# Swapping residues in a minibinder for a Bacillus TIGR01741 family protein

Target sequence: METKEMEVLHREIAEELNGMIPVEWDTIWMYAEMLDDSASALFYFTVPNKEEYYYSHNIPEQFQVSEDTYDSLLINLQRKLRRLREEYAKVHSDKWTTVTMKLTASGKMSINFGYEDILSLGINMPKRIAIWAYENLGIYPKRKSVRDFLEEYIENKEENN

Starting binder and first template: MKEEELREKYLEIMQRLAEAFGLPEELVEEFISAIEEGDERVFMSFMRHFQIPLMFGDDEDIDDENVDELDGQLGMPFPDDE

This is the structural model for those sequences.
């Protein structure tokens, strides 16, 4: 069940993501983890006529954007996600722990929530991000131990399917 | 969480990350000084800069045991609600 407040927050989060990207873009994929006492958010995006995925945290260096300005926007994004979780909890008995938002330049948006206790999985954050990025984008991390973990994860999934 | 508790949590996380990545003590002290002025943007900048190598860095530069112990502390802690 979505409230009007949640619908407003979906649009505000989409507007924040748009404002964080200093170039024309085709798609945005956002991933966030929301714990009781902290949050982290990241996204990847594509630009027209390129197949490369750009990582949110590289934007200031790659596009020469002010770090102070960008990090303020990233804080604002996380505050809006926190408010979304608070509004969600008003009408649901569960609290989500992860969220994926996909946006297209044409204005299509989807949002999906995960409910697992992410700290109980025995999979640390870079590995959780690697699974997410593989499943949504088909990309691999560069750090060897994370890539090795992901390759084993993929192999196990194929054996069970 | 009160501002002093939040600042102490920022400092604790920064110290544990510095240990995991073998960062120079001088760099950590620069961040500590900036955070004592109460600017959450400084901590966000710190976290953004160190989250990049968690995905894209070299294993020889990162102590994986410390990354496992830091799980749940690699995000931005919440200030008190207003």
């Amino acid at each position: 069940m979505e409230t009007k407040e949640m619908e407003v927050l979906h649009r505000e989060i989409a507007e924040e993501l748009n404002g964080m990207i200093p170039v024309e873009w085709d798609t945005i994929w956002m991933y966030a983890e929301m714990l009781d006492d902290s949050a982290s958010a990241l996204f990847y995006f594509t630009v027209p006529n390129k197949e490369e995925y750009y990582y949110s945290h590289n934007i200031p260096e790659q596009f020469q954007v002010s770090e102070d300005t960008y990090d303020s926007l990233l804080i604002n994004l996380q505050r809006k996600l926190r408010r979304l979780r608070e509004e969600y909890a008003k009408v649901h008995s569960d609290k989500w722990t992860t969220v994926t938002m996909k946006l297209t330049a044409s204005g299509k948006m989807s949002i999906n929530f995960g409910y697992e206790d992410i700290l109980s999985l025995g999979i640390n954050m870079p590995k959780r991000i690697a699974i997410w990025a593989y499943e949504n984008l088909g990309i691999y991390p560069k750090r060897k131990s994370v890539r090795d973990f992901l390759e084993e994860y993929i192999e196990n999934k194929e054996e069970n399917n | 969480m009160k501002e002093e508790e939040l600042r102490e949590k920022y400092l604790e996380i920064m110290q544990r990350l510095a240990e995991a990545f073998g960062l120079p003590e001088e760099l950590v002290e620069e961040f500590i000084s900036a955070i004592e002025e109460g600017d959450e943007r400084v901590f966000m900048s710190f976290m953004r800069h160190f989250q990049i190598p968690l995905m894209f860095g070299d294993d020889e530069d990162i102590d994986d045991e410390n990354v496992d112990e830091l799980d749940g502390q690699l995000g931005m802690p919440f200030p008190d609600d207003e």

Every structure and every effect on binding described here is a computational prediction, with nothing measured.

## R48I and V67S

Q: If the binder carried R48I and V67S, would its predicted binding get stronger?

A: No, it would weaken sharply. In the template, R48 on helix 3 forms salt bridges with target E67 and D71, hydrogen-bonds to the H57 backbone and lies against H57, P60 and Y70. V67 on helix 4 rests on target N124 and P126. Isoleucine has no charge and serine offers little nonpolar surface, so either swap could hurt. The candidate has no reliable pose to inspect.

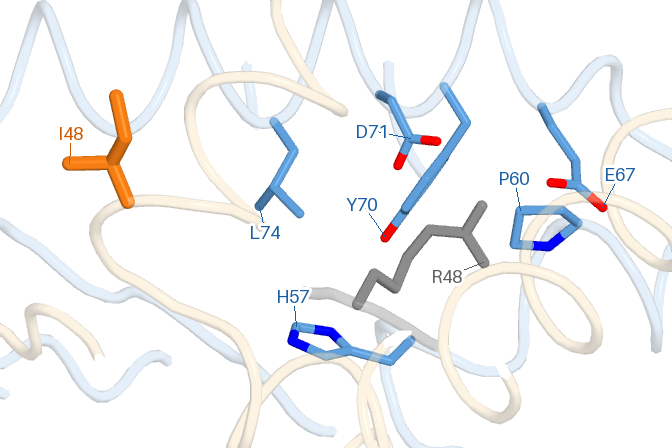
R48I laid onto the template's pose near target H57, E67 and D71, with the old side chain gray, the new one orange and target residues blue. Each close-up shows one of several predicted models, with close polar atoms joined by dashes; the text follows the consensus of the predictions, so the two can differ.

## L54W and P79K

Q: What do L54W and P79K do to the modelled strength of the complex?

A: They weaken it. On helix 3, W54 keeps leucine's contact with target P126 and backbone hydrogen bond to R143, and also reaches M125. Loop residue 79 only grazes target R82, before and after. The contacts do not explain the decline.

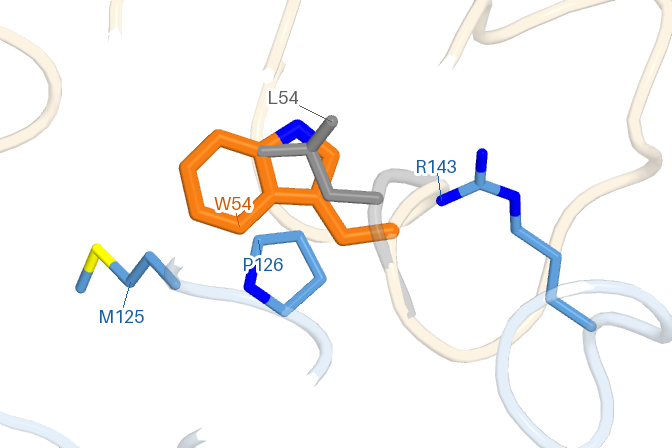
L54W beside target M125, P126 and R143.

## D71E and F78G

Q: How is predicted binding affected by D71E and F78G?

A: Very negatively, and no dependable pose emerges. Binder D71 on helix 4 normally touches target N124, hydrogen-bonds to the M125 backbone and pairs with R128. Glutamate keeps the charge but may be too long. Glycine removes the ring that F78, in the binder's tail, lays across target D36 to A39 and R82.

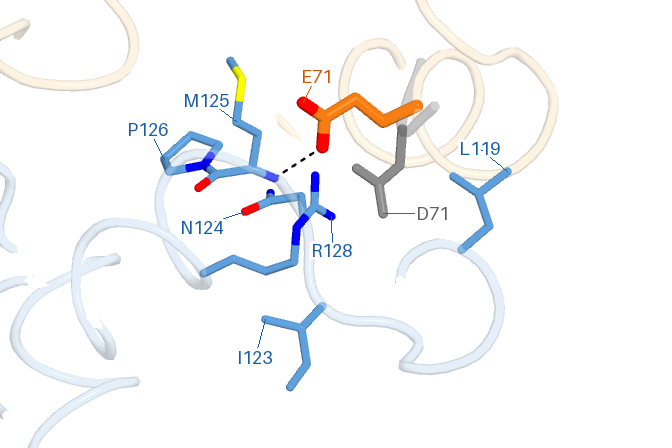
D71E near target N124, M125 and R128.

## D71L and L74R

Q: Would a binder with D71L and L74R be expected to bind more strongly?

A: No, far more weakly. Leucine cannot reproduce binder D71's salt bridge with target R128. Arginine puts a charge where the binder's loop residue L74 meets nonpolar target M125. Both are plausible causes, though the candidate's placement is too uncertain to tell.

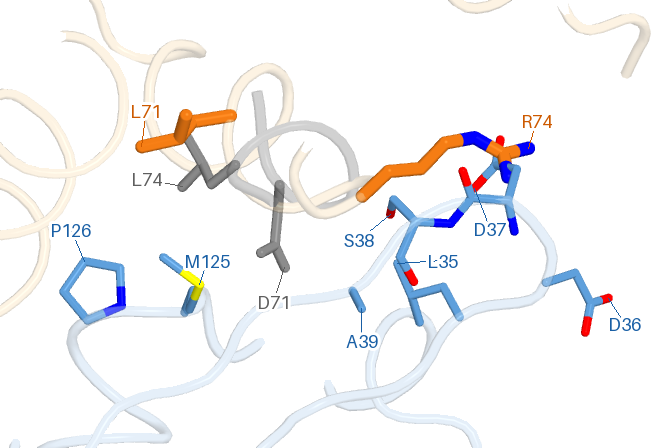
L74R and D71L laid onto the template's pose near target L35 to A39, M125 and P126.

## D64T and F78S

Q: What do D64T and F78S do to the complex's computed strength?

A: They reduce it greatly, leaving no trustworthy pose. D64 on helix 4 pairs with target R143 and hydrogen-bonds to S145, and threonine lacks its charge. Serine at 78 gives up most of the ring's surface, probably loosening the tail.

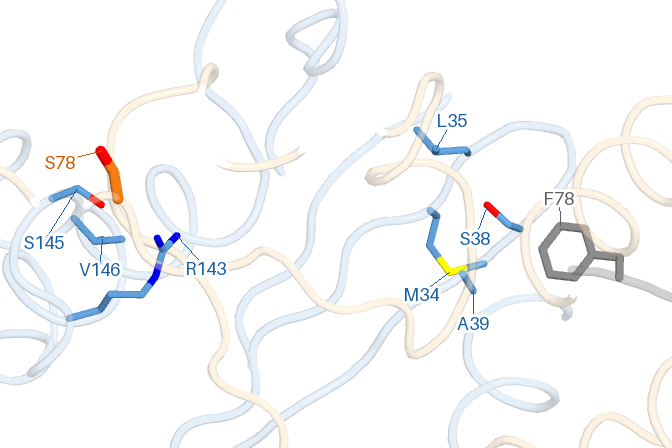
F78S laid onto the template's pose, with target M34, L35, S38 and A39 among the residues drawn.

## M44V and R48V

Q: How is modelled binding affected by M44V and R48V?

A: Negatively. On helix 3, V44 still touches target D71 and I75 but loses L74. V48 keeps only a contact with target H57, giving up arginine's salt bridges and hydrogen bond. Valine seems too short for these positions, and it cannot answer the target's negative charge.

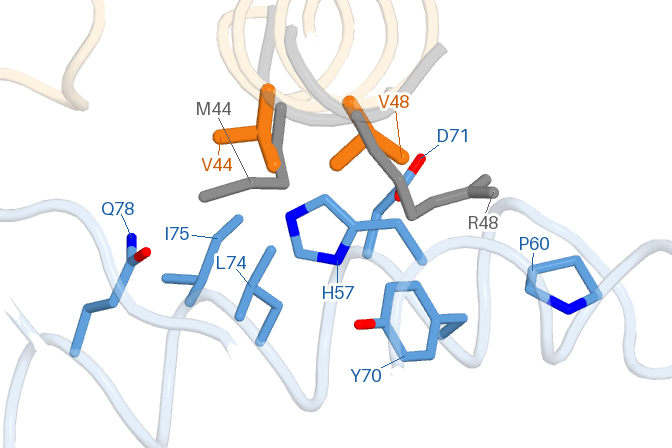
R48V and M44V facing target H57, Y70, D71, L74 and I75.

## F56V and F78E

Q: If the binder carried F56V and F78E, would predicted binding improve?

A: No, it would fall steeply, with no credible pose. F56 on helix 3 lies against target Y55 and K142, which a small valine may not reach. Glutamate at 78 brings negative charge toward target D36 and D37, where repulsion is possible.

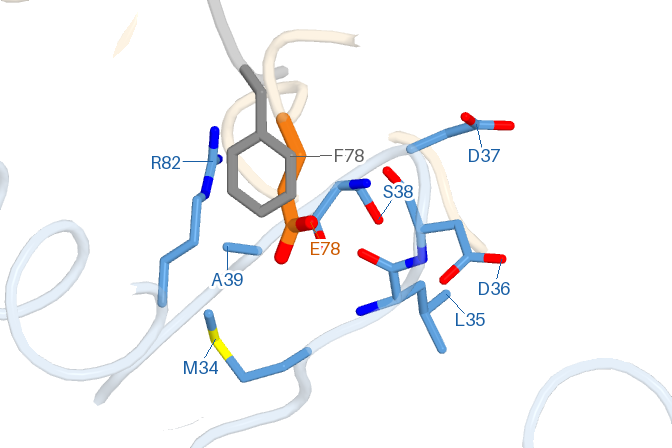
F78E near target D36, D37, S38, A39 and R82.

## S33K and G75F

Q: What do S33K and G75F do to the predicted strength of the complex?

A: They strengthen it, and this candidate becomes the template. Position 33 on helix 2 has no lasting target contact in either form. In the tail, G75 only brushes target S38 to S40, whereas F75 settles against those residues plus E33, L35 and M125. The ring plausibly fills vacant space, outweighing lost contacts such as binder L54's with target P126, although neither swap is tested alone.

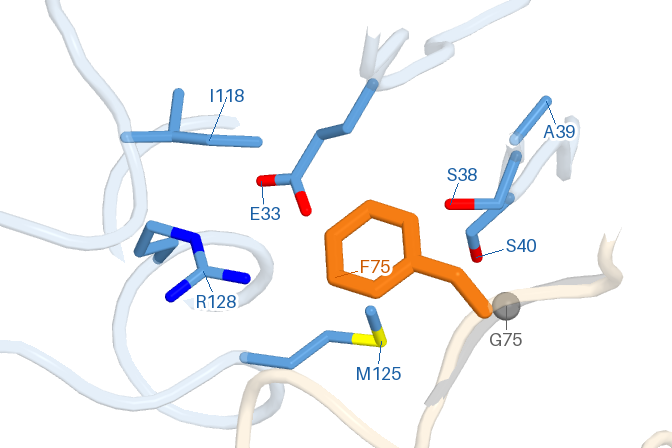
G75F among target E33, S38, A39, S40 and M125.

## H49R and P77L

Q: How is computed binding affected by H49R and P77L?

A: Negatively. On helix 3, R49 turns a faint contact with target E67 into a salt bridge. Tail residue 77 skims target D37 and S38 either way. The contacts offer no clear cause, but losing proline may make the tail floppier.

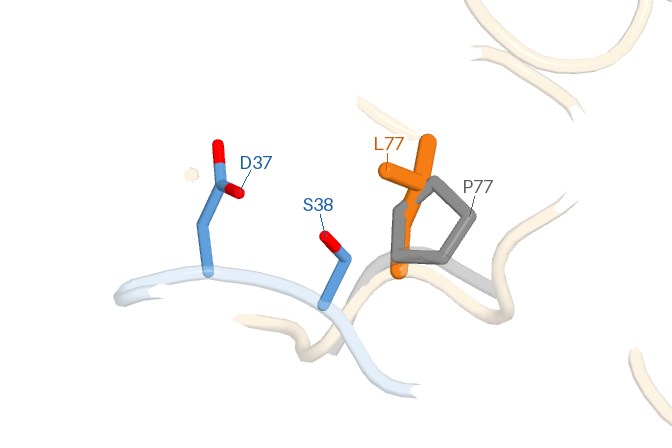
P77L beside target D37 and S38.

## M55E and I62V

Q: Would M55E and I62V make modelled binding stronger?

A: No, much weaker. M55 on helix 3 sits against nonpolar target P126 and I129, while glutamate leaves them and only grazes N58 and K142. Shortening loop residue I62 nearly removes its contact with target R143, and binder L54 loses its backbone hydrogen bond there. The combined loss of packing may be responsible.

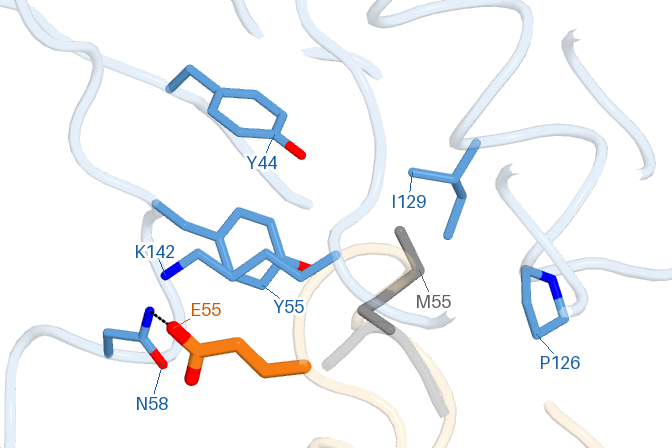
M55E near target N58, P126, I129 and K142.

## M44L and R48N

Q: What do M44L and R48N do to the complex's expected strength?

A: They weaken it. L44 preserves methionine's contacts with target D71, L74 and I75. N48 hydrogen-bonds to target H57 and D71 but forms no salt bridge and misses P60 and Y70. That makes arginine's lost charge and reach the likelier cause.

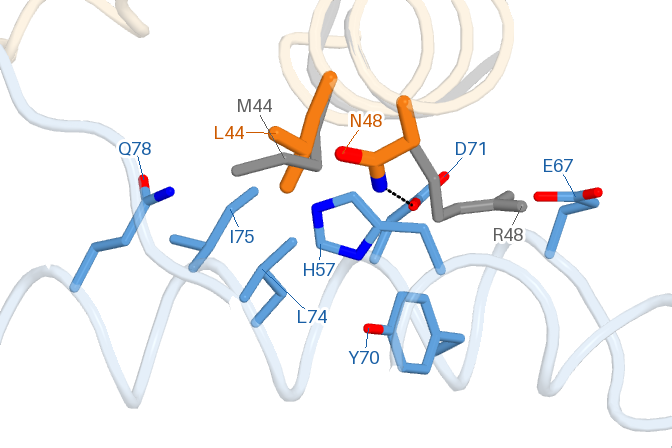
R48N and M44L facing target H57, E67, D71, L74 and I75.

## P53S and G72S

Q: How is predicted binding affected by P53S and G72S?

A: Positively, and the template now takes both swaps. P53 on helix 3 grazes target R143, and serine makes no steady contact. On helix 4, S72 rests on target L119, which glycine hardly touches. Binder Q51 gains a hydrogen bond to target Y55, and L54 returns to P126. Replacing proline and glycine may also steady the helices, so either swap could contribute.

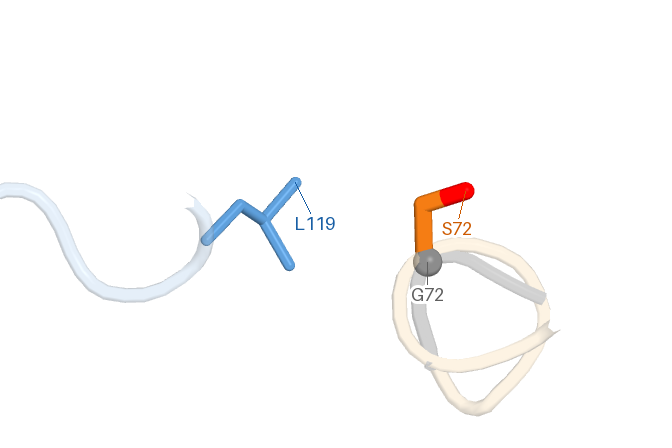
G72S beside target L119.

## S45N and M55E

Q: If the binder carried S45N and M55E, would computed binding get stronger?

A: No, it would stay about the same, so the template stands. On helix 3, N45 keeps serine's hydrogen bond to target E67 and adds one to D71. E55 again gives up firm packing on target P126 and I129. The new bond may compensate, or the earlier drop may owe much to I62V. Methionine at 55 is evidently not indispensable.

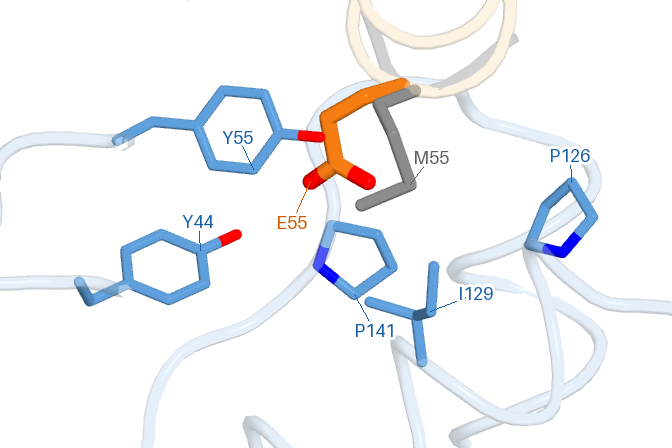
M55E near target Y44, P126, I129 and P141.

## S45N and P77L

Q: What do S45N and P77L do to the modelled strength of the complex?

A: They weaken it. N45 again bonds to target E67 and D71, L77 still skims D37 and S38, and binder Q51 loses its bond to Y55. That loss also occurs in the previous candidate, so it explains little. Both candidates with P77L decline, which casts suspicion on that swap without isolating it.

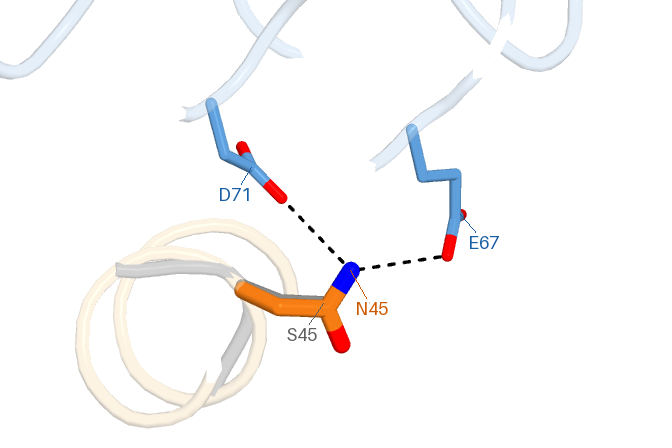
S45N facing target E67 and D71.

## F78Q and E82G

Q: How is expected binding affected by F78Q and E82G?

A: It isn't, really, and neither swap is kept. Binder Q78 retains the backbone hydrogen bond to target D37 and the contacts with S38, A39 and R82. It loses M34 but hydrogen-bonds to target R82 and the backbone of target Q78. Glycine at the binder's last position drops a salt bridge with target R82. A long, neutral polar side chain can apparently stand in for the ring here.

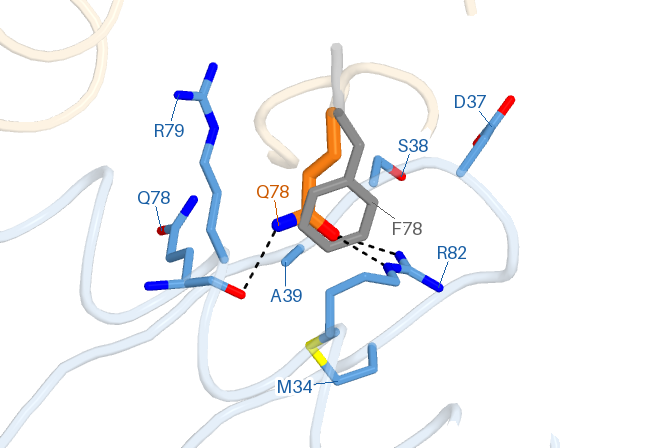
F78Q near target D37, S38, A39, Q78 and R82.

## L54P and V67L

Q: Would L54P and V67L strengthen predicted binding?

A: No, they would weaken it greatly. L67 keeps valine's contacts with target N124 and P126. P54 touches target P126, I129, A130 and V146, but its backbone bond moves from R143 to K142. Meanwhile binder R48 loses target P60 and its bond to the H57 backbone. Proline may distort helix 3, costing more than the added contacts repay.

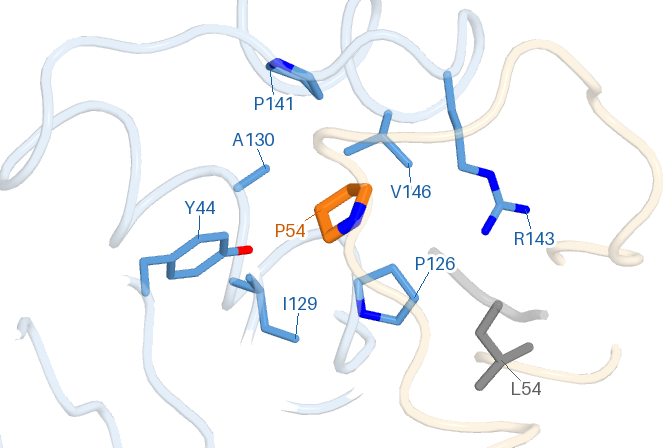
L54P near target P126, I129, A130 and V146, with the old binder laid onto the new pose.

## The resulting design

The best design overall carries S33K, P53S, G72S and G75F. It has a confidently modelled interface and is predicted to bind far better than the starting binder.

Final sequence: MKEEELREKYLEIMQRLAEAFGLPEELVEEFIKAIEEGDERVFMSFMRHFQISLMFGDDEDIDDENVDELDSQLFMPFPDDE

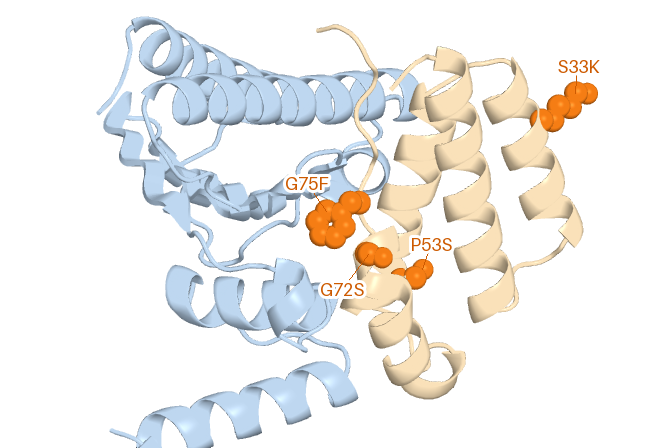
The whole final complex, with the target pale blue, the binder pale orange and side chains that differ from the start as orange spheres.

## What this target wants from a binder

Because the swaps come in pairs, preferences at single positions are inferences.

On helix 3, the predictions favor a long, positive R48 against target E67 and D71, with nonpolar M44 nearby on target L74 and I75. L54 and F56 cover target P126 and Y55, and loop residue I62 supports the contact with R143. Position 55 tolerates glutamate in one pairing but not another.

On helix 4, they favor acidic D64 and D71 facing the target's basic residues, nonpolar V67 on target P126, and a small S72 against L119. In the tail, they favor nonpolar L74 on target M125, aromatic F75 between the target's strands and M125, proline at 77, and phenylalanine or glutamine at 78.

The predictions argue against short, uncharged residues at 48, replacing D71, proline at 54, and tiny or acidic residues at 78. An added contact or salt bridge does not by itself ensure better predicted binding.